Designing a minibinder against the antitoxin HigA

HigA is a bacterial antitoxin, the protein that neutralizes the toxin of its toxin-antitoxin pair. Its binding site spans two helical regions and the loop between them, with many acidic side chains on one side and a patch of aromatic and aliphatic ones on the other.

The target sequence is: MKQVKHISPIRSERDYENALREIDELIDSKPGTPGFDRLEVLSILTEAWEEQYHPIYTGDIDPVDVIRFWLEQNNLTRKDLEPYIGSRAKVSEVLSGKRPLSMLMIRKLVGAGIPADLLIKPILLDKAA

The starting binder, of 63 residues, is: MRRILQRLLRKAKGKDLITLLFWQLEEGNEEIAEEIMEAIEEEMPRGAVRLTKNRARRVRERR

Computed backbone of the complex, before any changes:
């Protein structure tokens, strides 16, 4: 095993910029080499800095749109949601935004392959229309 | 087709885009994954973009 250089926290914008330059030097490192391992560690550190000092908002993604996308990708219809959500009426209410996803519904949908992070977001329940 | 994807991409930012990307890569939806990667390239910091591309390449090669 090749010797690995020490890793320090990023404590300033200058440290961050230096880390990015080192990432550029290592970006083509092959898996299984010390350079690749170092690239992965630096990636974690710069990502943490970016989250704190160059924040990117999580969006207002609507879990209903995620569900509709999943249906389309799998050639499924609203009826196919009944095992995950419940009666036809409940499915209609969820898709129109009148009913929030319950934790049970979310667990079932995650079991079908939908990433949990896309379903847990707050839903704006303004669907009087 | 791509109508629902466009709605998602208009609202997805940051980590949502990464989550969408790897979900579609795992499903084998390469055309959709490429569209999501384009959005990532436009919106995310340059370091994050490079690392996401490298990770995506590794996912494809694991097969």
């Amino acid at each position: 095993m090749k010797q690995v250089k020490h890793i320090s926290p990023i404590r300033s914008e200058r440290d961050y910029e230096n880390a990015l330059r080192e990432i550029d030097e290592l970006i083509d490192s092959k898996p299984g080499t010390p350079g690749f391992d170092r690239l992965e560690v630096l990636s974690i550190l710069t990502e943490a800095w970016e989250e704190q000092y160059h924040p990117i908002y999580t969006g207002d993604i609507d879990p209903v749109d995620v569900i509709r996308f999943w249906l389309e990708q799998n050639n499924l219809t609203r009826k196919d949601l009944e095992p995950y959500i419940g009666s036809r009426a409940k499915v209609s209410e969820v898709l129109s935004g009148k009913r929030p996803l319950s934790m049970l519904m979310i667990r079932k949908l995650v079991g079908a392959g939908i990433p949990a992070d896309l379903l847990i977001k707050p839903i704006l329940l303004d669907k009087a229309a | 087709m791509r109508r629902i994807l466009q709605r998602l991409l208009r609202k997805a930012k940051g980590k949502d885009l990464i989550t969408l990307l790897f979900w579609q890569l795992e499903e084998g939806n390469e055309e959709i994954a490429e569209e999501i990667m384009e959005a990532i390239e436009e919106e995310m910091p340059r370091g994050a973009v490079r690392l996401t591309k490298n990770r995506a390449r590794r996912v494809r090669e694991r097969r």

All structures and outcomes here are computed, so every change in binding is a prediction rather than a measurement.

At the start, the binder's first two helices lie against the nonpolar patch around the target's Phe69, while its fourth helix reaches the acidic region. Each design is made from, and compared with, the best one so far, called the working design. Replacements always refer to the binder.

The Lys11His variant is expected to bind on par with the working design. In the binder's first helix, Lys11 rests against the target's Asp60 and shares a backbone-to-backbone hydrogen bond with it. Histidine preserves both and adds another hydrogen bond to Asp60, with no evident benefit. Lys11 stays.

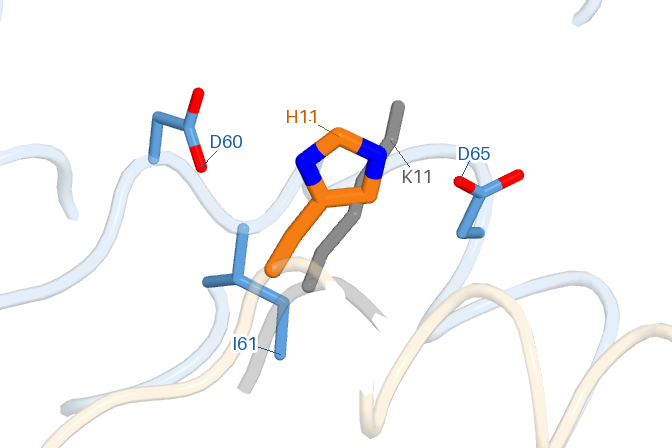
Lys11His near the target's Asp60, Ile61 and Asp65, with the old side chain gray, the new one orange and target residues blue. In every panel, a dashed line is a polar contact in that particular model; a bond that most other predictions lack is treated as absent in the text.

Relative to the working design, Thr19Tyr/Met44Asp/Gly47Arg makes the predicted interaction far weaker. In the fourth helix, Arg47 gains a salt bridge to the target's Glu50, but the binder's nearby Pro45 loses contact with that glutamate and with Ile56. Tyr19, in the second helix, trades the target's Pro115 for Asp117, and Asp44 makes no lasting contact. The larger side chains may disturb the fit, and the set is dropped.

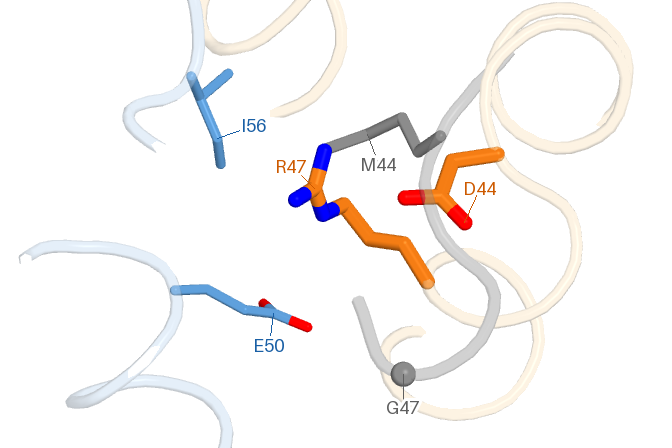
Gly47Arg and Met44Asp with the target's Glu50 and Ile56, the old binder laid onto the new pose.

With Asp16Glu, the binder is predicted to hold the target more firmly. In the second helix, Asp16 lies against the target's Ile61. Glutamate keeps that contact and also reaches Gly59, hydrogen bonding to its backbone, while the binder's Asn29 gains a hydrogen bond to the target's Gln73. The charge is unchanged, so the extra methylene's reach is the likely advantage. This becomes the working design.

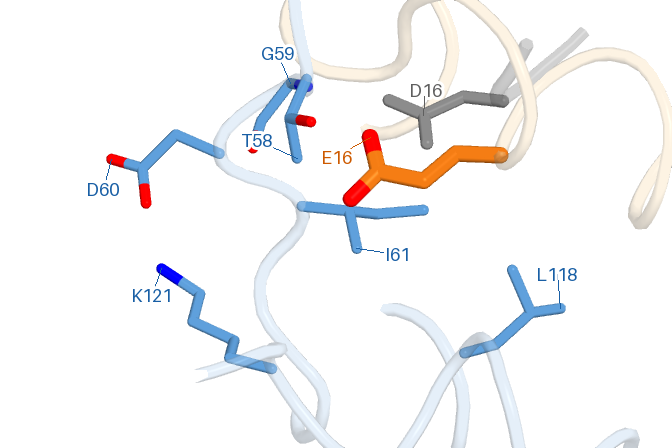
Asp16Glu beside the target's Thr58, Gly59, Asp60 and Ile61.

The Lys13Arg/Asn54Gly variant is predicted to bind more strongly than the working design. In the loop after the first helix, Lys13 touches the target's Gly59, and arginine extends the contact to Tyr57, perhaps helped by its broad, flat end. Gly54 only grazes the target's Ile27, where asparagine had no stable contact. The binder's Gly47 gains a backbone hydrogen bond to the target's Tyr16, although the hydrogen bonds just gained by Glu16 and Asn29 disappear. Neither replacement can be credited alone, and both are carried forward.

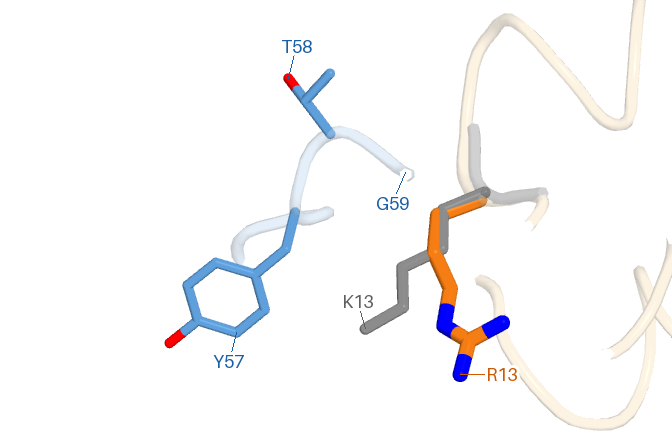
Lys13Arg with the target's Tyr57, Thr58 and Gly59.

Relative to the working design, Leu8Met/Glu16Arg/Trp23Leu makes the predicted interaction far weaker. The variant has no reliable bound structure, so only the old contacts can guide us. The binder's Leu8 sits among the target's Ile61, Asp65, Val66 and Phe69. Its Trp23 contacts the target's Val66, Phe69, Trp70, Ile114, Pro115 and Leu118, and hydrogen bonds to the backbone of Gly113. Leucine can neither cover that area nor donate a side-chain hydrogen bond, a plausible cause, though position 16 also reverses charge. All three are discarded.

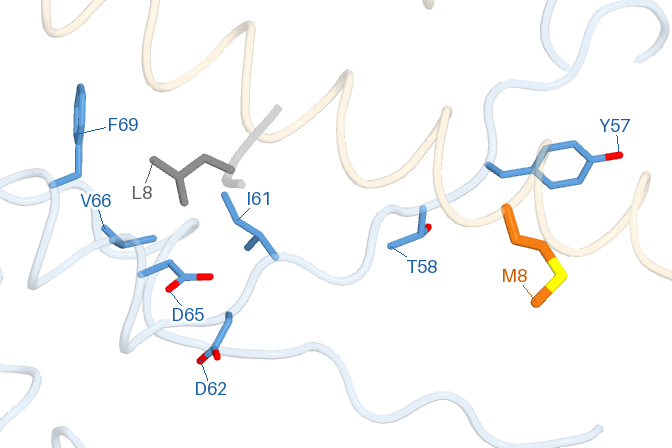
Leu8Met near the target's Ile61, Asp65, Val66 and Phe69, the variant laid onto the earlier design's pose.

With Glu16Tyr/Trp23Phe/Leu51Val, the binder is expected to hold the target far less firmly, and again cannot be placed with confidence. Phenylalanine keeps position 23 aromatic but is smaller than tryptophan and lacks its ring NH. Tyrosine adds bulk where Glu16 meets the target's loop, and valine shortens a fourth-helix side chain that touches the target's Ser43. Any of these could contribute, and none is kept.

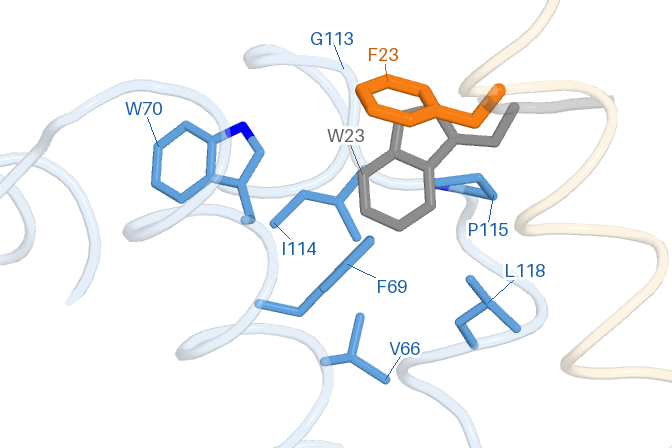
Trp23Phe among the target's Phe69, Trp70, Gly113 and Pro115, the variant laid onto the earlier design's pose.

The Pro45Arg variant is expected to bind far more weakly than the working design. Pro45, in the loop leading into the fourth helix, nestles against the target's Glu50, His54 and Ile56. Arginine might seem suited to a neighboring glutamate, yet no dependable bound structure emerges. Proline's compact ring probably both fits this surface and holds the loop in shape, so it stays.

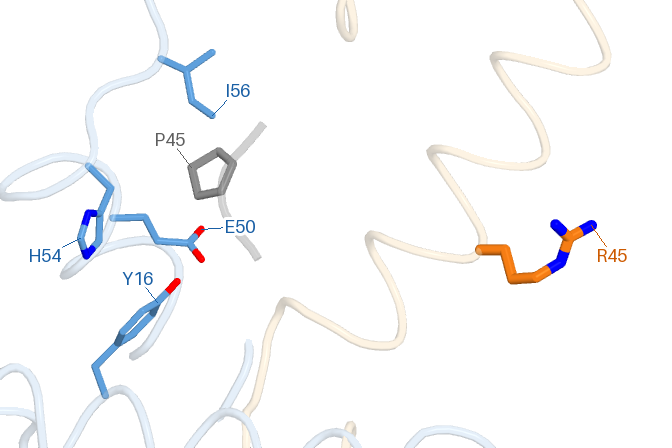
Pro45Arg near the target's Glu50, His54 and Ile56, the variant laid onto the earlier design's pose.

Relative to the working design, Arg7Gln/Arg46Met/Leu51Glu makes the predicted interaction far weaker. The binder loses the salt bridges from Arg7 to the target's Asp65 and from Arg46 to its Glu17, though Met46 still touches the target's Leu20. Glu51 gives up leucine's contact with the target's Ser43, and backbone hydrogen bonds from the binder's Gly47 and Ala48 also go. Each replacement makes the binder less positive, which probably suits this acidic site poorly. The set is rejected.

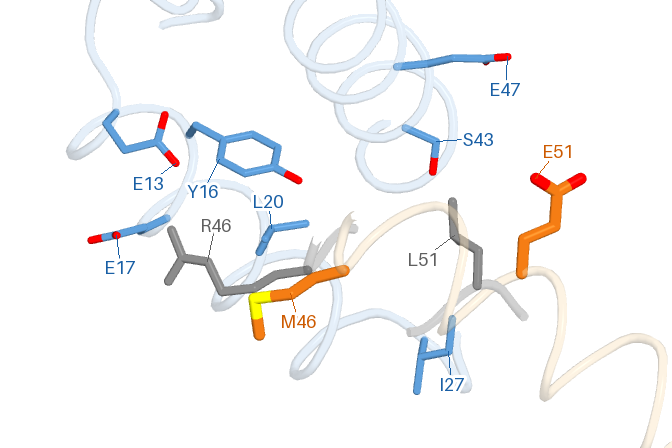
Arg46Met and Leu51Glu with the target's Glu17, Leu20 and Ser43.

With Arg46Met alone, the binder is predicted to hold the target less firmly. Arginine, at the start of the fourth helix, pairs with the target's Glu17 and lies against its Leu20, whereas methionine here merely brushes its Tyr16. A long, uncharged side chain is apparently no substitute, so Arg46 stays. The drop is smaller than in the previous design, suggesting that Arg7Gln, Leu51Glu or both added to that loss.

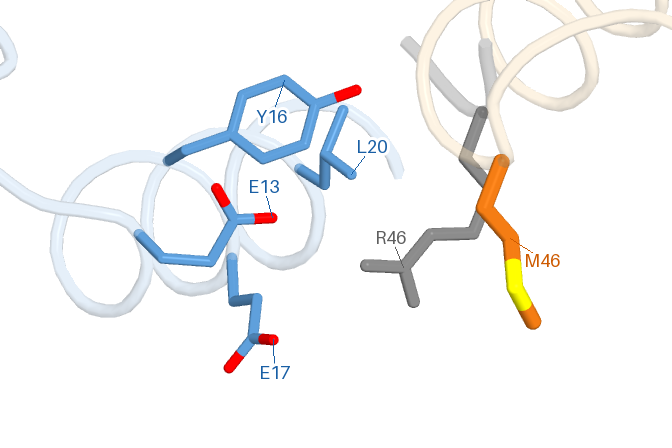
Arg46Met with the target's Glu13, Tyr16, Glu17 and Leu20.

The Gln24Met variant is predicted to bind about as well as the working design. Both side chains lean from the second helix onto the target's Phe69, and the binder's Asn29 regains its hydrogen bond to the target's Gln73. The similar length of the two residues may matter more here than their polarity. Gln24 is retained.

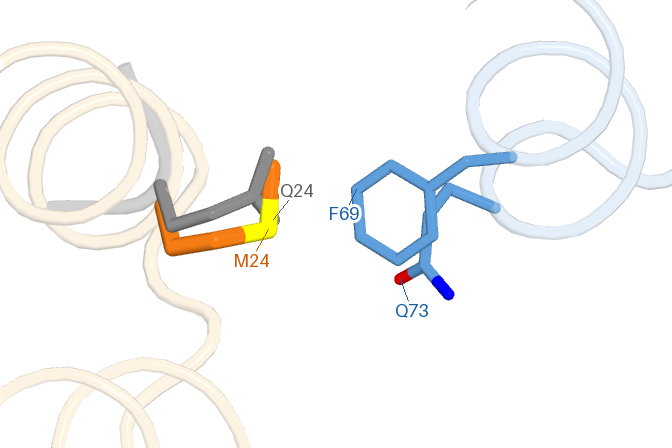
Gln24Met beside the target's Phe69 and Gln73.

Relative to the working design, Glu42Arg makes the predicted interaction neither stronger nor weaker. Neither side chain at this third-helix position keeps in contact with the target. Positive charge without a partner seems to bring little, even against an acidic protein, and Glu42 stays.

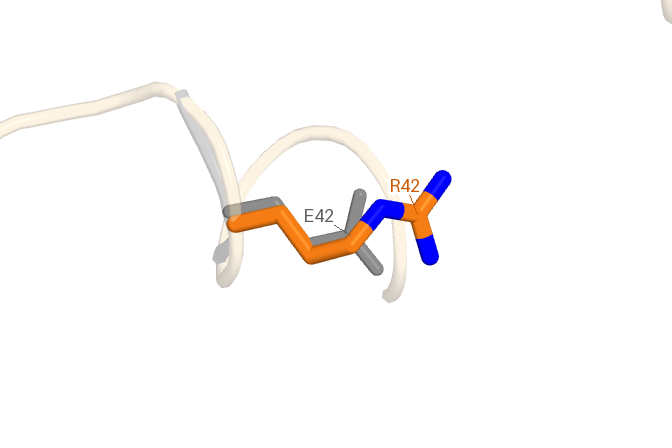
Glu42Arg, with no target residue close enough to be drawn.

With Lys11Val/Glu16Gly/Arg46Ala, the binder is expected to hold the target far less firmly. All three side chains shrink and now only skim the surface. Position 11 loses its backbone hydrogen bond to the target's Asp60, position 16 its packing on Gly59 and Ile61, and position 46 its salt bridge to Glu17. The binder's Leu8 also loses the target's Ile61. Scattered new contacts apparently cannot compensate, and the set is dropped.

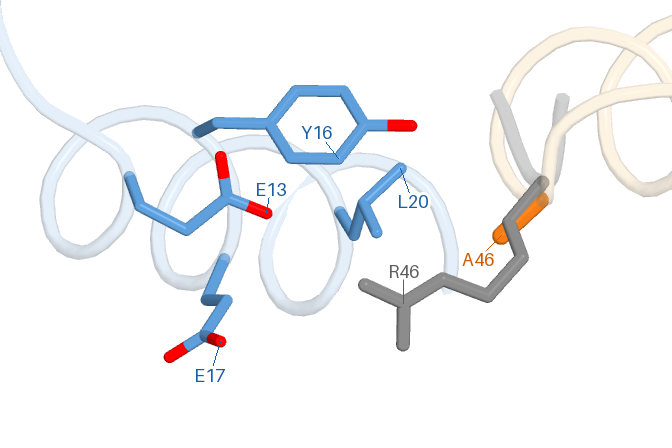
Arg46Ala with the target's Glu13, Tyr16, Glu17 and Leu20.

The Arg2Ser/Glu38Arg/Val59Phe variant is expected to bind more strongly than the working design. Near the binder's N terminus, Ser2 forms a hydrogen bond to the target's Glu72, where arginine had no lasting contact. Positions 38 and 59, in the third and fourth helices, make no stable contact before or after. The new bond is the visible gain, but effects on the binder's own fold cannot be excluded. All three enter the working design.

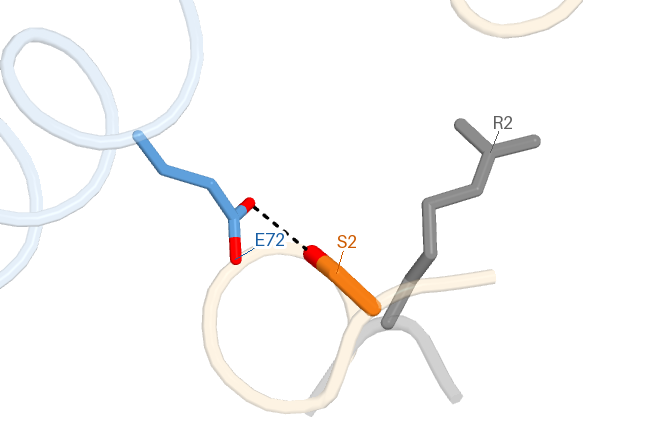
Arg2Ser beside the target's Glu72.

Relative to the working design, Leu8Arg/Leu20Ala makes the predicted interaction far weaker. Arg8 keeps none of leucine's contacts with the target's Ile61, Asp65, Val66 and Phe69, and Ala20, in the second helix, scarcely reaches the target's Leu118. The binder's Ser2 and Ile4 lose contacts too, as if the first helix were loosening. A charged group is probably ill suited to this largely nonpolar patch. Both leucines stay.

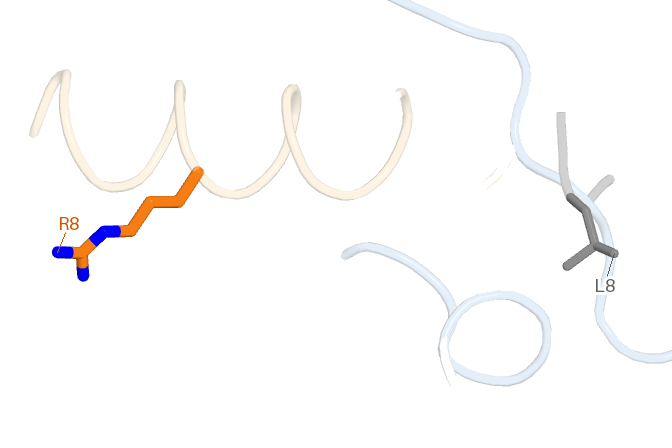
Leu8Arg, the old binder laid onto the new pose, with no target residue close enough to be drawn.

With Lys11Arg/Glu16Arg/Arg58Glu, the binder is predicted to hold the target far less firmly. Arg16 leaves the target's Gly59 but gains contact with Leu118 and hydrogen bonds to the backbone of Asp117 and Ile120. Arg11 still hydrogen bonds to the target's Asp60, without the old packing or backbone pairing. In the fourth helix, Glu58 loses arginine's hydrogen bond to the backbone of the target's Ile27 and its packing on Phe36. These losses, with added negative charge near the acidic region, may outweigh the new bonds. Nothing is carried forward.

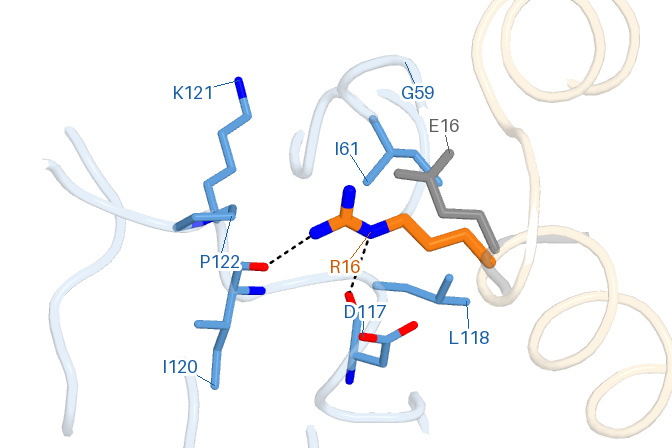
Glu16Arg with the target's Gly59, Ile61, Asp117, Leu118 and Ile120.

The Leu8Phe/Arg46Lys/Arg57Pro variant is predicted to bind far more weakly than the working design, and it yields no trustworthy complex. Phenylalanine may crowd the space that Leu8 fills. Lysine keeps the charge at position 46 but may not bridge the target's Glu13 and Glu17 as arginine now does. Proline removes Arg57's salt bridge to the target's Asp28 and could kink the fourth helix. These effects cannot be separated, and the set is rejected.

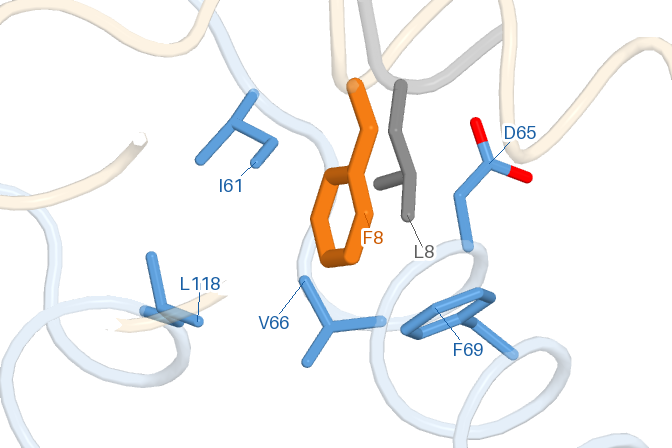
Leu8Phe near the target's Ile61, Asp65, Val66 and Phe69, the variant laid onto the earlier design's pose.

Relative to the working design, Gly14Trp/Glu16Ser/Pro45Asn makes the predicted interaction far weaker, with the binder's placement again uncertain. Tryptophan adds bulk to a loop position that grazes the target's Ile56 and Tyr57, and serine shortens the side chain that reaches its Gly59 and Ile61. Losing Pro45 may matter as well, as it did with arginine. None is kept.

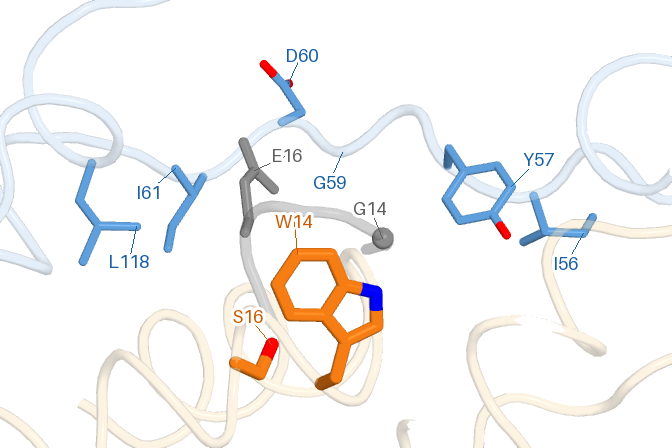
Glu16Ser and Gly14Trp near the target's Ile56, Tyr57, Gly59 and Ile61, the variant laid onto the earlier design's pose.

The best design overall carries Arg2Ser/Lys13Arg/Asp16Glu/Glu38Arg/Asn54Gly/Val59Phe. It has a confidently modelled interface and is predicted to bind far more strongly than the starting binder.

Its sequence is: MSRILQRLLRKARGKELITLLFWQLEEGNEEIAEEIMRAIEEEMPRGAVRLTKGRARRFRERR

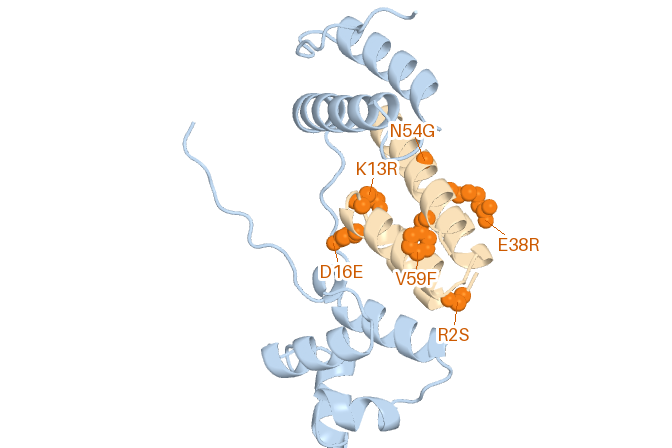
The final complex, with the target pale blue, the binder pale orange and side chains that differ from the start as orange spheres.

The predictions favor a binder that covers the target's nonpolar patch, from Ile61 through Phe69 to Leu118, using Leu8 and Trp23 supported by Ile4 and Leu20. Both central residues are replaced only in combinations, but every such design fares far worse. Along the target's loop, the predictions prefer glutamate to aspartate at binder position 16, with a compact proline at 45. Arg13 and Ser2 belong to favorable sets, while positions 11, 24 and 42 tolerate the single replacements tried.

On the acidic surfaces, the predictions favor well-placed arginines: binder Arg46 facing the target's Glu13 and Glu17, Arg50 facing Asp24, Arg57 facing Asp28 and Arg7 facing Asp65, with only Arg46 tested alone. They argue against removing these charges, adding acidic residues to the fourth helix's binding face, shrinking or charging the nonpolar core, or giving up Pro45 in pursuit of a new salt bridge.